The starting design was a 114-residue nanobody, modelled against a Halobacterium protein of the polyketide cyclase / dehydrase and lipid transport family (the sequence may cover just one domain of it).

Target sequence: MRDVERTRRVRGTPAEVLRLLSPTTVVDWEGSFDVFDVDADGDDTVVTAGGTGVKLRLRFVELDDGYRYEQVGGGGPFEEMTTRLRVTAEDEGARVTAASSVAFGSPVPFADRVAAWKRGGELDRLLDRIDAET

Starting nanobody: QVQLVETGGGLVQPGGSLRLSCTASGFIFSNNIMTWYRQAPGKQRELVAVINPSGSRTNYTDSVRGRFTISRDNTKNMVYLQMNSLKPEDTAVYYCNVFPSNSWGQGTQVTVSS

Here is the predicted structure of the unmutated complex.
Amino acid sequence: MRDVERTRRVRGTPAEVLRLLSPTTVVDWEGSFDVFDVDADGDDTVVTAGGTGVKLRLRFVELDDGYRYEQVGGGGPFEEMTTRLRVTAEDEGARVTAASSVAFGSPVPFADRVAAWKRGGELDRLLDRIDAET
Amino acid sequence: QVQLVETGGGLVQPGGSLRLSCTASGFIFSNNIMTWYRQAPGKQRELVAVINPSGSRTNYTDSVRGRFTISRDNTKNMVYLQMNSLKPEDTAVYYCNVFPSNSWGQGTQVTVSS
């Protein structure tokens, strides 16, 4: 299990940033997968996405200040992945923090480090896009 | 659908060099980690080299560090493996791939022999 965290100060207020975010925009802006389907599961949202010959299912829990989401089902790119995306007030704008924990679950040498590189790149792209849209 | 085409393999003497090329399609190349693997006869496929999306970070298995260089050209959707100071134990079929994926190309044979 490896932890990856990215943080970014953006010009938009927390409310403005949260209006940009949805389960769909988070997956799209991470930039690894195309969204195929979005389903409700009670108060949660399940996004199905695909690319690279791999299918990803994510369950999103909406929070007052962002989202918590995790990979669900088998066959995804990770053995385990959870992320907390949090938007807080800072100065005249907001700070966006994305904290993720990942495991690839393979005996292949340094595979967990490569999974952490992949996740870090996804979070960087998400935060870059939030910055660009605010 | 992911497509991977490896070229550039061949027969070379110990101490020689080869440059492998890989053309990739069916995914957003510039957002993805690319890899080279190799598989020697009777052995499991092993990860050899890895490069991040921008090309700014690389890593290698210990047996090739300092001899092999992975690089990429995001404008052409290409990944490369420059192999210098080749040894007989580098003899294998070499495969490129996107990380992670279960789709494989045919690979390219590298044979290092006197």

Residues are numbered sequentially along each chain, not by an antibody scheme. All structures and changes in binding described here were predicted, and none was measured.

The nanobody sat across a helical face and the loops beside it. On the helical side, binder I33, V50, N52, R57 and F99 covered a patch formed by target V114, A115, W117 and K118. Framework L47 lay against target loop residues V108 and F110, and binder P100 against target P77, F104 and K118. Binder V2, F27, V98 and S101 gathered around target T52, in a glycine-rich loop. Binder N31 made hydrogen bonds with target G31 and R125. Each candidate was built on the best design up to that point, called the parent sequence, and compared with it.

The first candidate was V50Q+N52V+R57L, all in CDR2. All three original residues touched target W117, and V50 also met F110 and V114. The predicted binding call was greatly weakened relative to the parent sequence. No reliable pose emerged. Putting a polar amide against a hydrophobic patch may have been costly, but with three neighbors of W117 changed together, no single swap could be blamed.

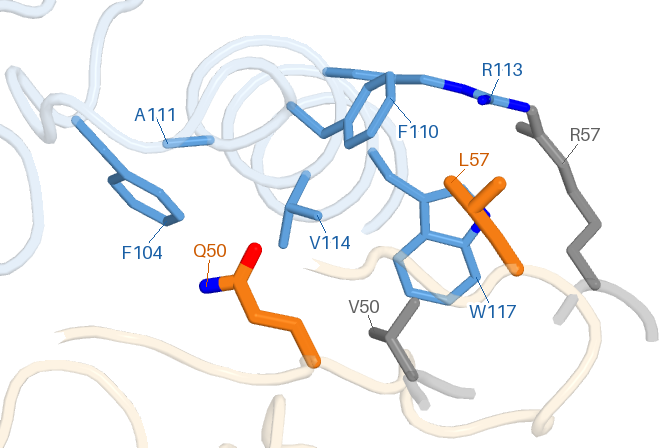
V50Q and R57L near target F110, V114 and W117, with old side chains in gray, new ones in orange and target residues in blue. Here and below, any dashes link polar atoms that lie close in one sampled model; the text counts only contacts that most of the models share.

Next came T58E+P100I. T58 in CDR2 only grazed target W117, while P100 in CDR3 rested on target P77, F104 and K118. Under these swaps, modelled binding was essentially unaffected. E58 remained peripheral. I100 kept P77, lost F104 and K118, and made a backbone hydrogen bond to target T52, while binder N102 gained one to the backbone of target G53. Lost packing and new hydrogen bonds may have roughly cancelled. The parent sequence was retained.

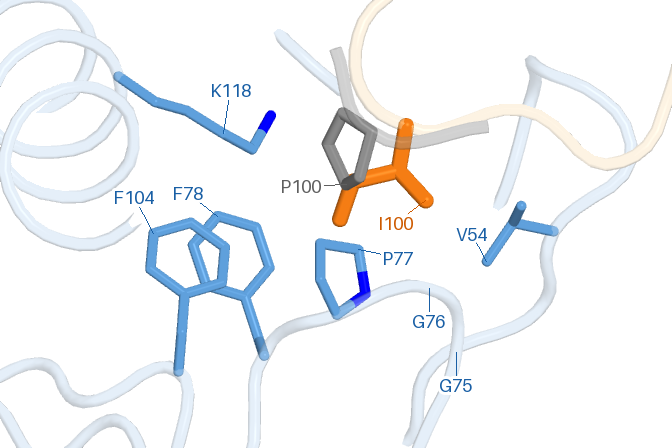
P100I among target V54, P77, F104 and K118.

In N32Q+N102Q, two asparagines were each lengthened by a methylene. N32 in CDR1 lightly brushed target T52 and K118, and N102 in CDR3 had no persistent contact. Predicted affinity for this variant went up, and it became the parent sequence. Q32 now also skimmed target G31 and S32, while Q102 still had no steady partner. Longer reach toward that target loop may have helped, but such faint contacts did not really explain the gain.

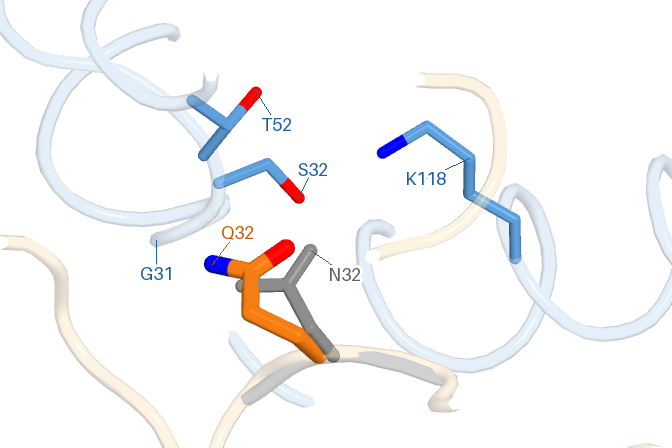
N32Q beside target G31, S32, T52 and K118.

G26L+T58Y+F99Y touched all three CDRs. G26 was in marginal contact with target G51, T58 grazed W117, and F99 packed against F104, V114 and A115. The computed call on binding was an improvement, and all three swaps were carried forward. L26 packed on target T52, and its neighbor F27 gained target S32, F33 and D34. Y58 still only grazed W117, and Y99 kept F104 and V114 but lost A115. The new CDR1 packing was a plausible source of the gain, since leucine offers nonpolar surface that glycine lacks, but the swaps were not separated.

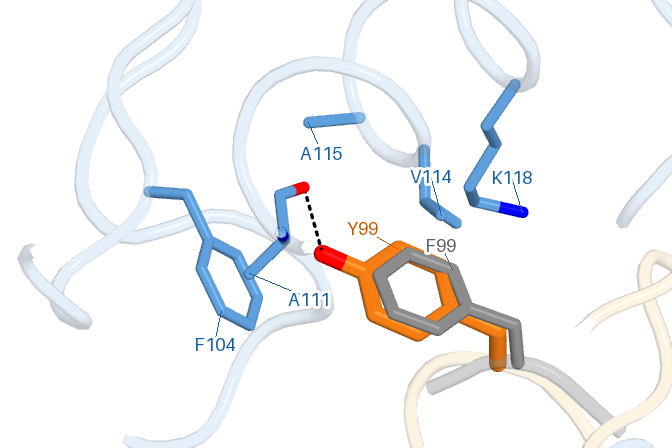
F99Y beside target F104, V114 and A115.

The single swap N52R changed a CDR2 residue that lay against target W117. With it, binding to the target was predicted to be far worse. The complex could not be modelled with confidence. Arginine can stack on tryptophan, but here a long, charged side chain probably found too little room, and it may also have been repelled by nearby target R113.

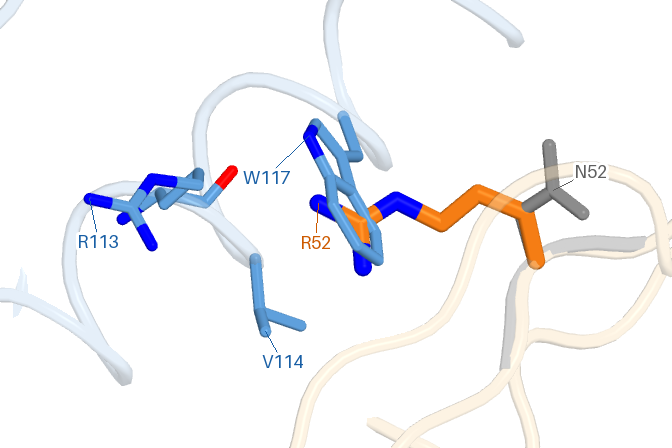
N52R laid onto the parent's pose, near target R113, V114 and W117.

In N31Y+V50L, both positions received larger side chains. N31 in CDR1 hydrogen-bonded to the backbone of target G31 and packed against G31 and R125, while V50 sat on target F110, V114 and W117. Predicted affinity fell steeply. There was no dependable pose to inspect. Tyrosine was unlikely to reproduce the hydrogen bond of a short amide, and leucine may have crowded the valine's site. Either could have been responsible.

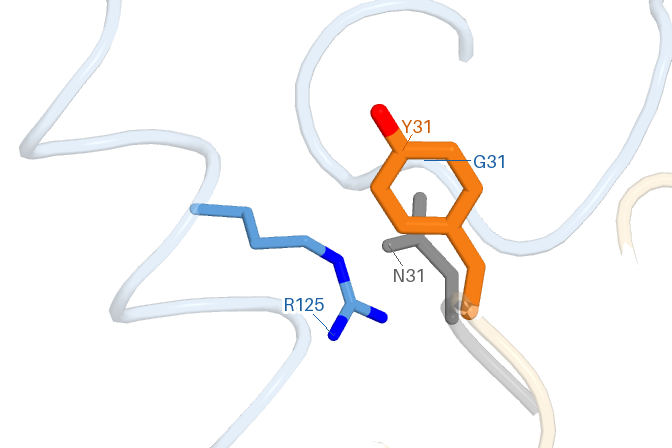
N31Y laid onto the parent's pose, beside target G31 and R125.

Q32M+Y99F+S103T followed. In the current parent sequence, binder Q32 hydrogen-bonded to the backbone of target S32, Y99 packed on target F104 and V114, and S103 in CDR3 barely reached target G53. The modelled binding call was weakened, and the candidate was set aside. M32 packed on target T52 but gave up the hydrogen bond, F99 regained A115, and T103 had no steady contact. Binder Q102 picked up T52, whereas V98 lost it and F27 lost a backbone hydrogen bond with target G51. This rearrangement around the glycine-rich loop may have outweighed the added packing.

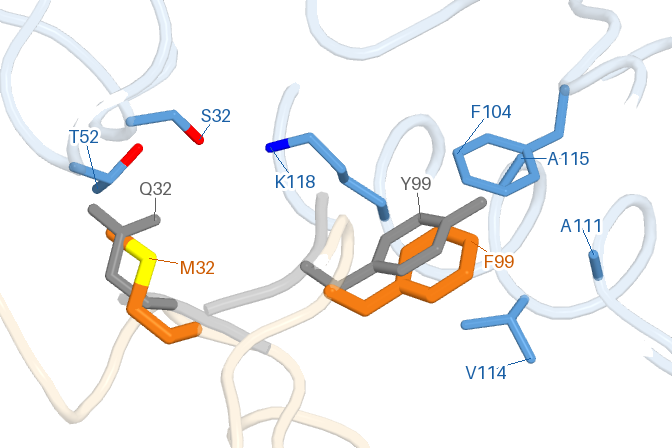
Y99F and Q32M with target S32, T52, F104, V114 and A115.

The next candidate was N52K+Y99V+P100I. N52 lay against target W117, Y99 against F104 and V114, and P100 against P77 and K118. Under this combination, computed binding was much worse. No credible pose was found. Lysine put a long, positive side chain where arginine had already fared badly, and valine removed the aromatic ring at 99. P100I had been tolerated in an earlier combination, which made it the least likely cause.

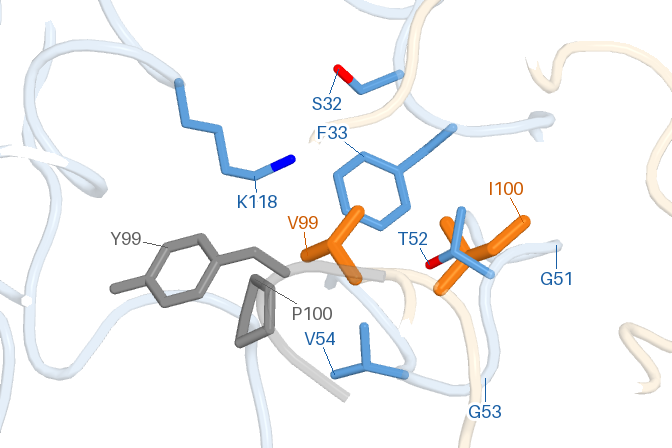
Y99V and P100I laid onto the parent's pose, with target G51, T52, G53, V54 and K118.

F27Y added only a hydroxyl. F27 in CDR1 packed on target S32, F33, D34 and G51, and its backbone hydrogen-bonded with that of G51. Predicted affinity for the F27Y variant dropped sharply. Y27 had no lasting contact with the target. The ring had probably fitted too closely to accept a polar group at its tip, so that the backbone hydrogen bond was lost along with the packing.

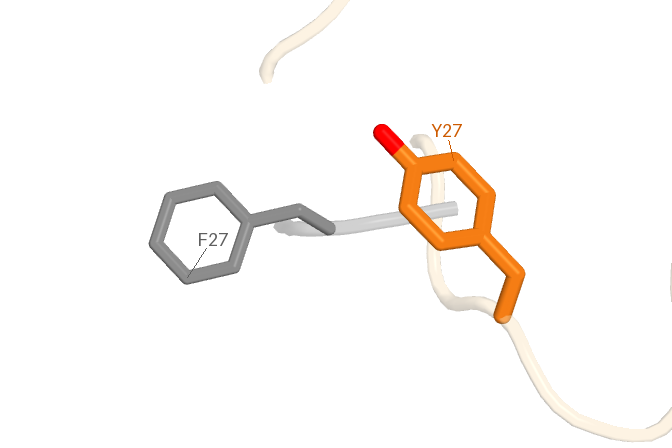
F27Y with the old binder laid onto the new pose, and no target residue close enough to be drawn.

N31S shortened the residue that hydrogen-bonded to the backbone of target G31 and leaned on R125. The predicted call was a severe weakening of binding. No trustworthy pose remained. Serine is polar too, but its hydroxyl probably could not reach as far as the amide. Together with the earlier tyrosine candidate, this suggested that the site depended on the particular length and geometry of asparagine.

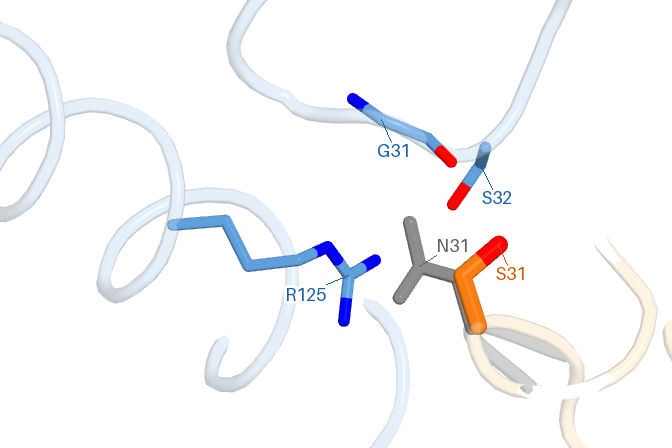
N31S laid onto the parent's pose, near target G31, S32 and R125.

Y99F was then made alone, removing the hydroxyl from a ring that packed on target F104 and V114. Under Y99F, modelled binding was better, and this became the parent sequence. F99 kept both partners and recovered target A115. A wholly nonpolar ring presumably suited this hydrophobic site more than a phenol did. In hindsight, the gain from G26L+T58Y+F99Y had probably come despite the tyrosine at 99, and the loss from Q32M+Y99F+S103T probably lay with one or both of the other swaps.

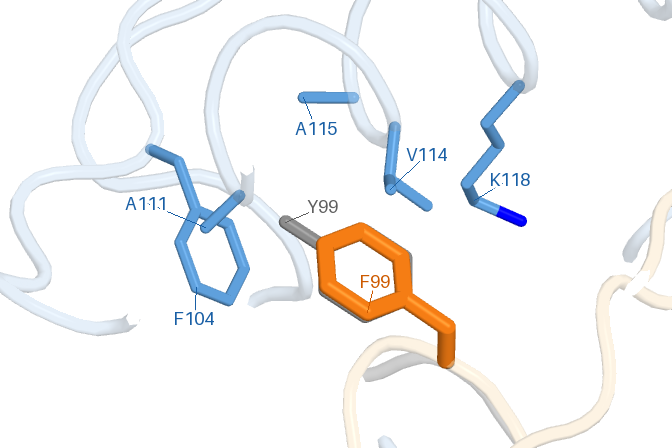
Y99F beside target F104, V114 and A115.

V50M placed a longer, flexible side chain where valine met target F110, V114 and W117. Predicted affinity went down, and the swap was not kept. The nanobody took a different pose, in which M50 touched V114 and W117 but no longer F110. Hydrophobicity alone was evidently not enough. The glutamine and leucine tried earlier were also larger than valine, consistent with a site that had room only for a compact residue.

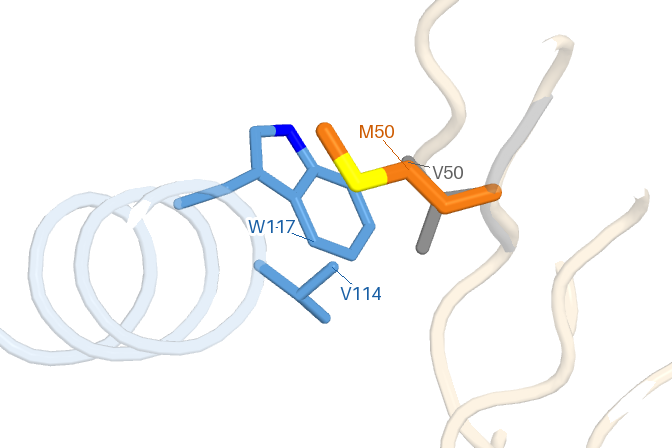
V50M beside target V114 and W117, with the old binder laid onto the new pose.

In N31Q+F99L, the swaps fell on N31, the partner of target G31 and R125, and on F99, which covered target F104, V114 and A115. The computed binding call was strongly weakened relative to the parent sequence. The pose was too uncertain to read. Glutamine kept the amide but may have overshot the G31 backbone, and leucine may have underfilled the space of the ring. Their contributions could not be told apart.

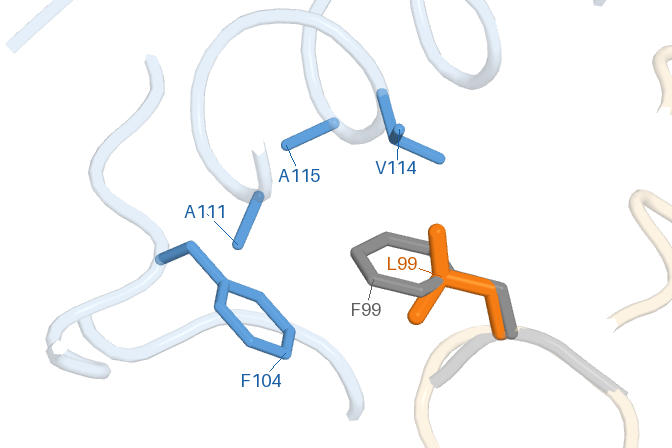
F99L laid onto the parent's pose, near target F104, V114 and A115.

N31G+F99L+S101R changed the same two positions, with their contacts to target G31 and R125 and to F104, V114 and A115, along with S101 in CDR3, which just brushed target V54. With these swaps, binding was expected to be far worse. No well-defined complex resulted. Glycine removed the hydrogen-bonding side chain at 31 altogether. Since N31S alone had caused a large predicted loss, this result said little about L99 or R101.

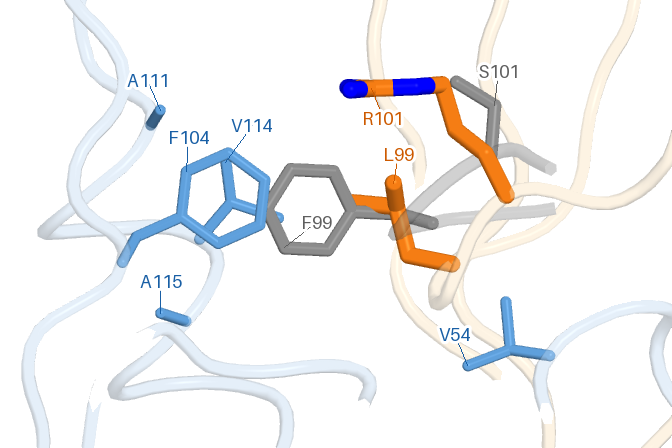
F99L and S101R laid onto the parent's pose, with target V54, F104, V114 and A115.

In I33N+N52S, the CDR1 residue I33 packed on target V114, W117 and K118, while N52 by now only skimmed W117. Predicted affinity stayed about the same, and the parent sequence stood. N33 kept only K118, and S52 had no steady contact. The contacts did not explain why losing the isoleucine's packing cost so little. The tolerance of serine did fit the idea that position 52 needed to stay small more than it needed to touch the target.

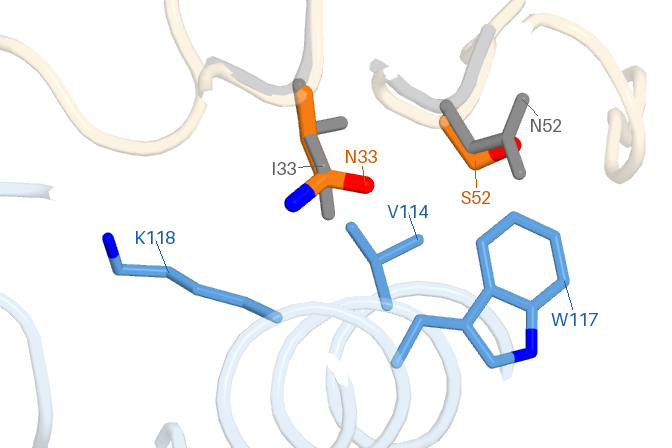
I33N and N52S near target V114, W117 and K118.

The best design overall was the one produced by Y99F, and it differed from the start by G26L+N32Q+T58Y+N102Q. Its predicted binding was far better than the starting design's, and its interface was modelled with confidence. In that model, binder Q102 packed on target G53 and N59 on target F110.

Final nanobody: QVQLVETGGGLVQPGGSLRLSCTASLFIFSNQIMTWYRQAPGKQRELVAVINPSGSRYNYTDSVRGRFTISRDNTKNMVYLQMNSLKPEDTAVYYCNVFPSQSWGQGTQVTVSS

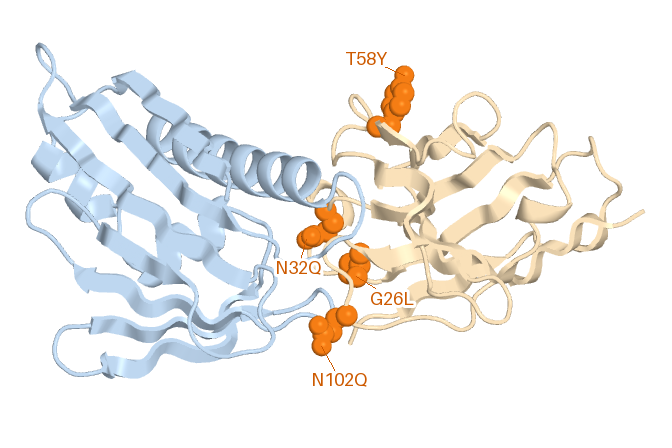
The final complex, with the target in pale blue, the binder in pale orange and the side chains that differ from the start as orange spheres.

The predictions favored a binder that paired closely fitted nonpolar side chains with hydrogen bonds to the target's loop backbone. On the hydrophobic face, they favored phenylalanine at binder position 99 against target F104, V114 and A115, and a compact valine at 50 against F110, V114 and W117. In CDR1, they favored phenylalanine at 27 against target S32, F33, D34 and G51, and asparagine at 31 against G31 and R125. Leucine at 26 on target T52 and glutamine at 32 by the S32 backbone also belonged to improved designs, though neither was tested alone. Positions 33, 58 and 100 looked more forgiving, on the evidence of combined swaps. The changes to avoid, by these predictions, were a hydroxyl on the ring at 27 or 99, any of the tested replacements for N31, a larger residue at 50, and a long, positively charged one at 52.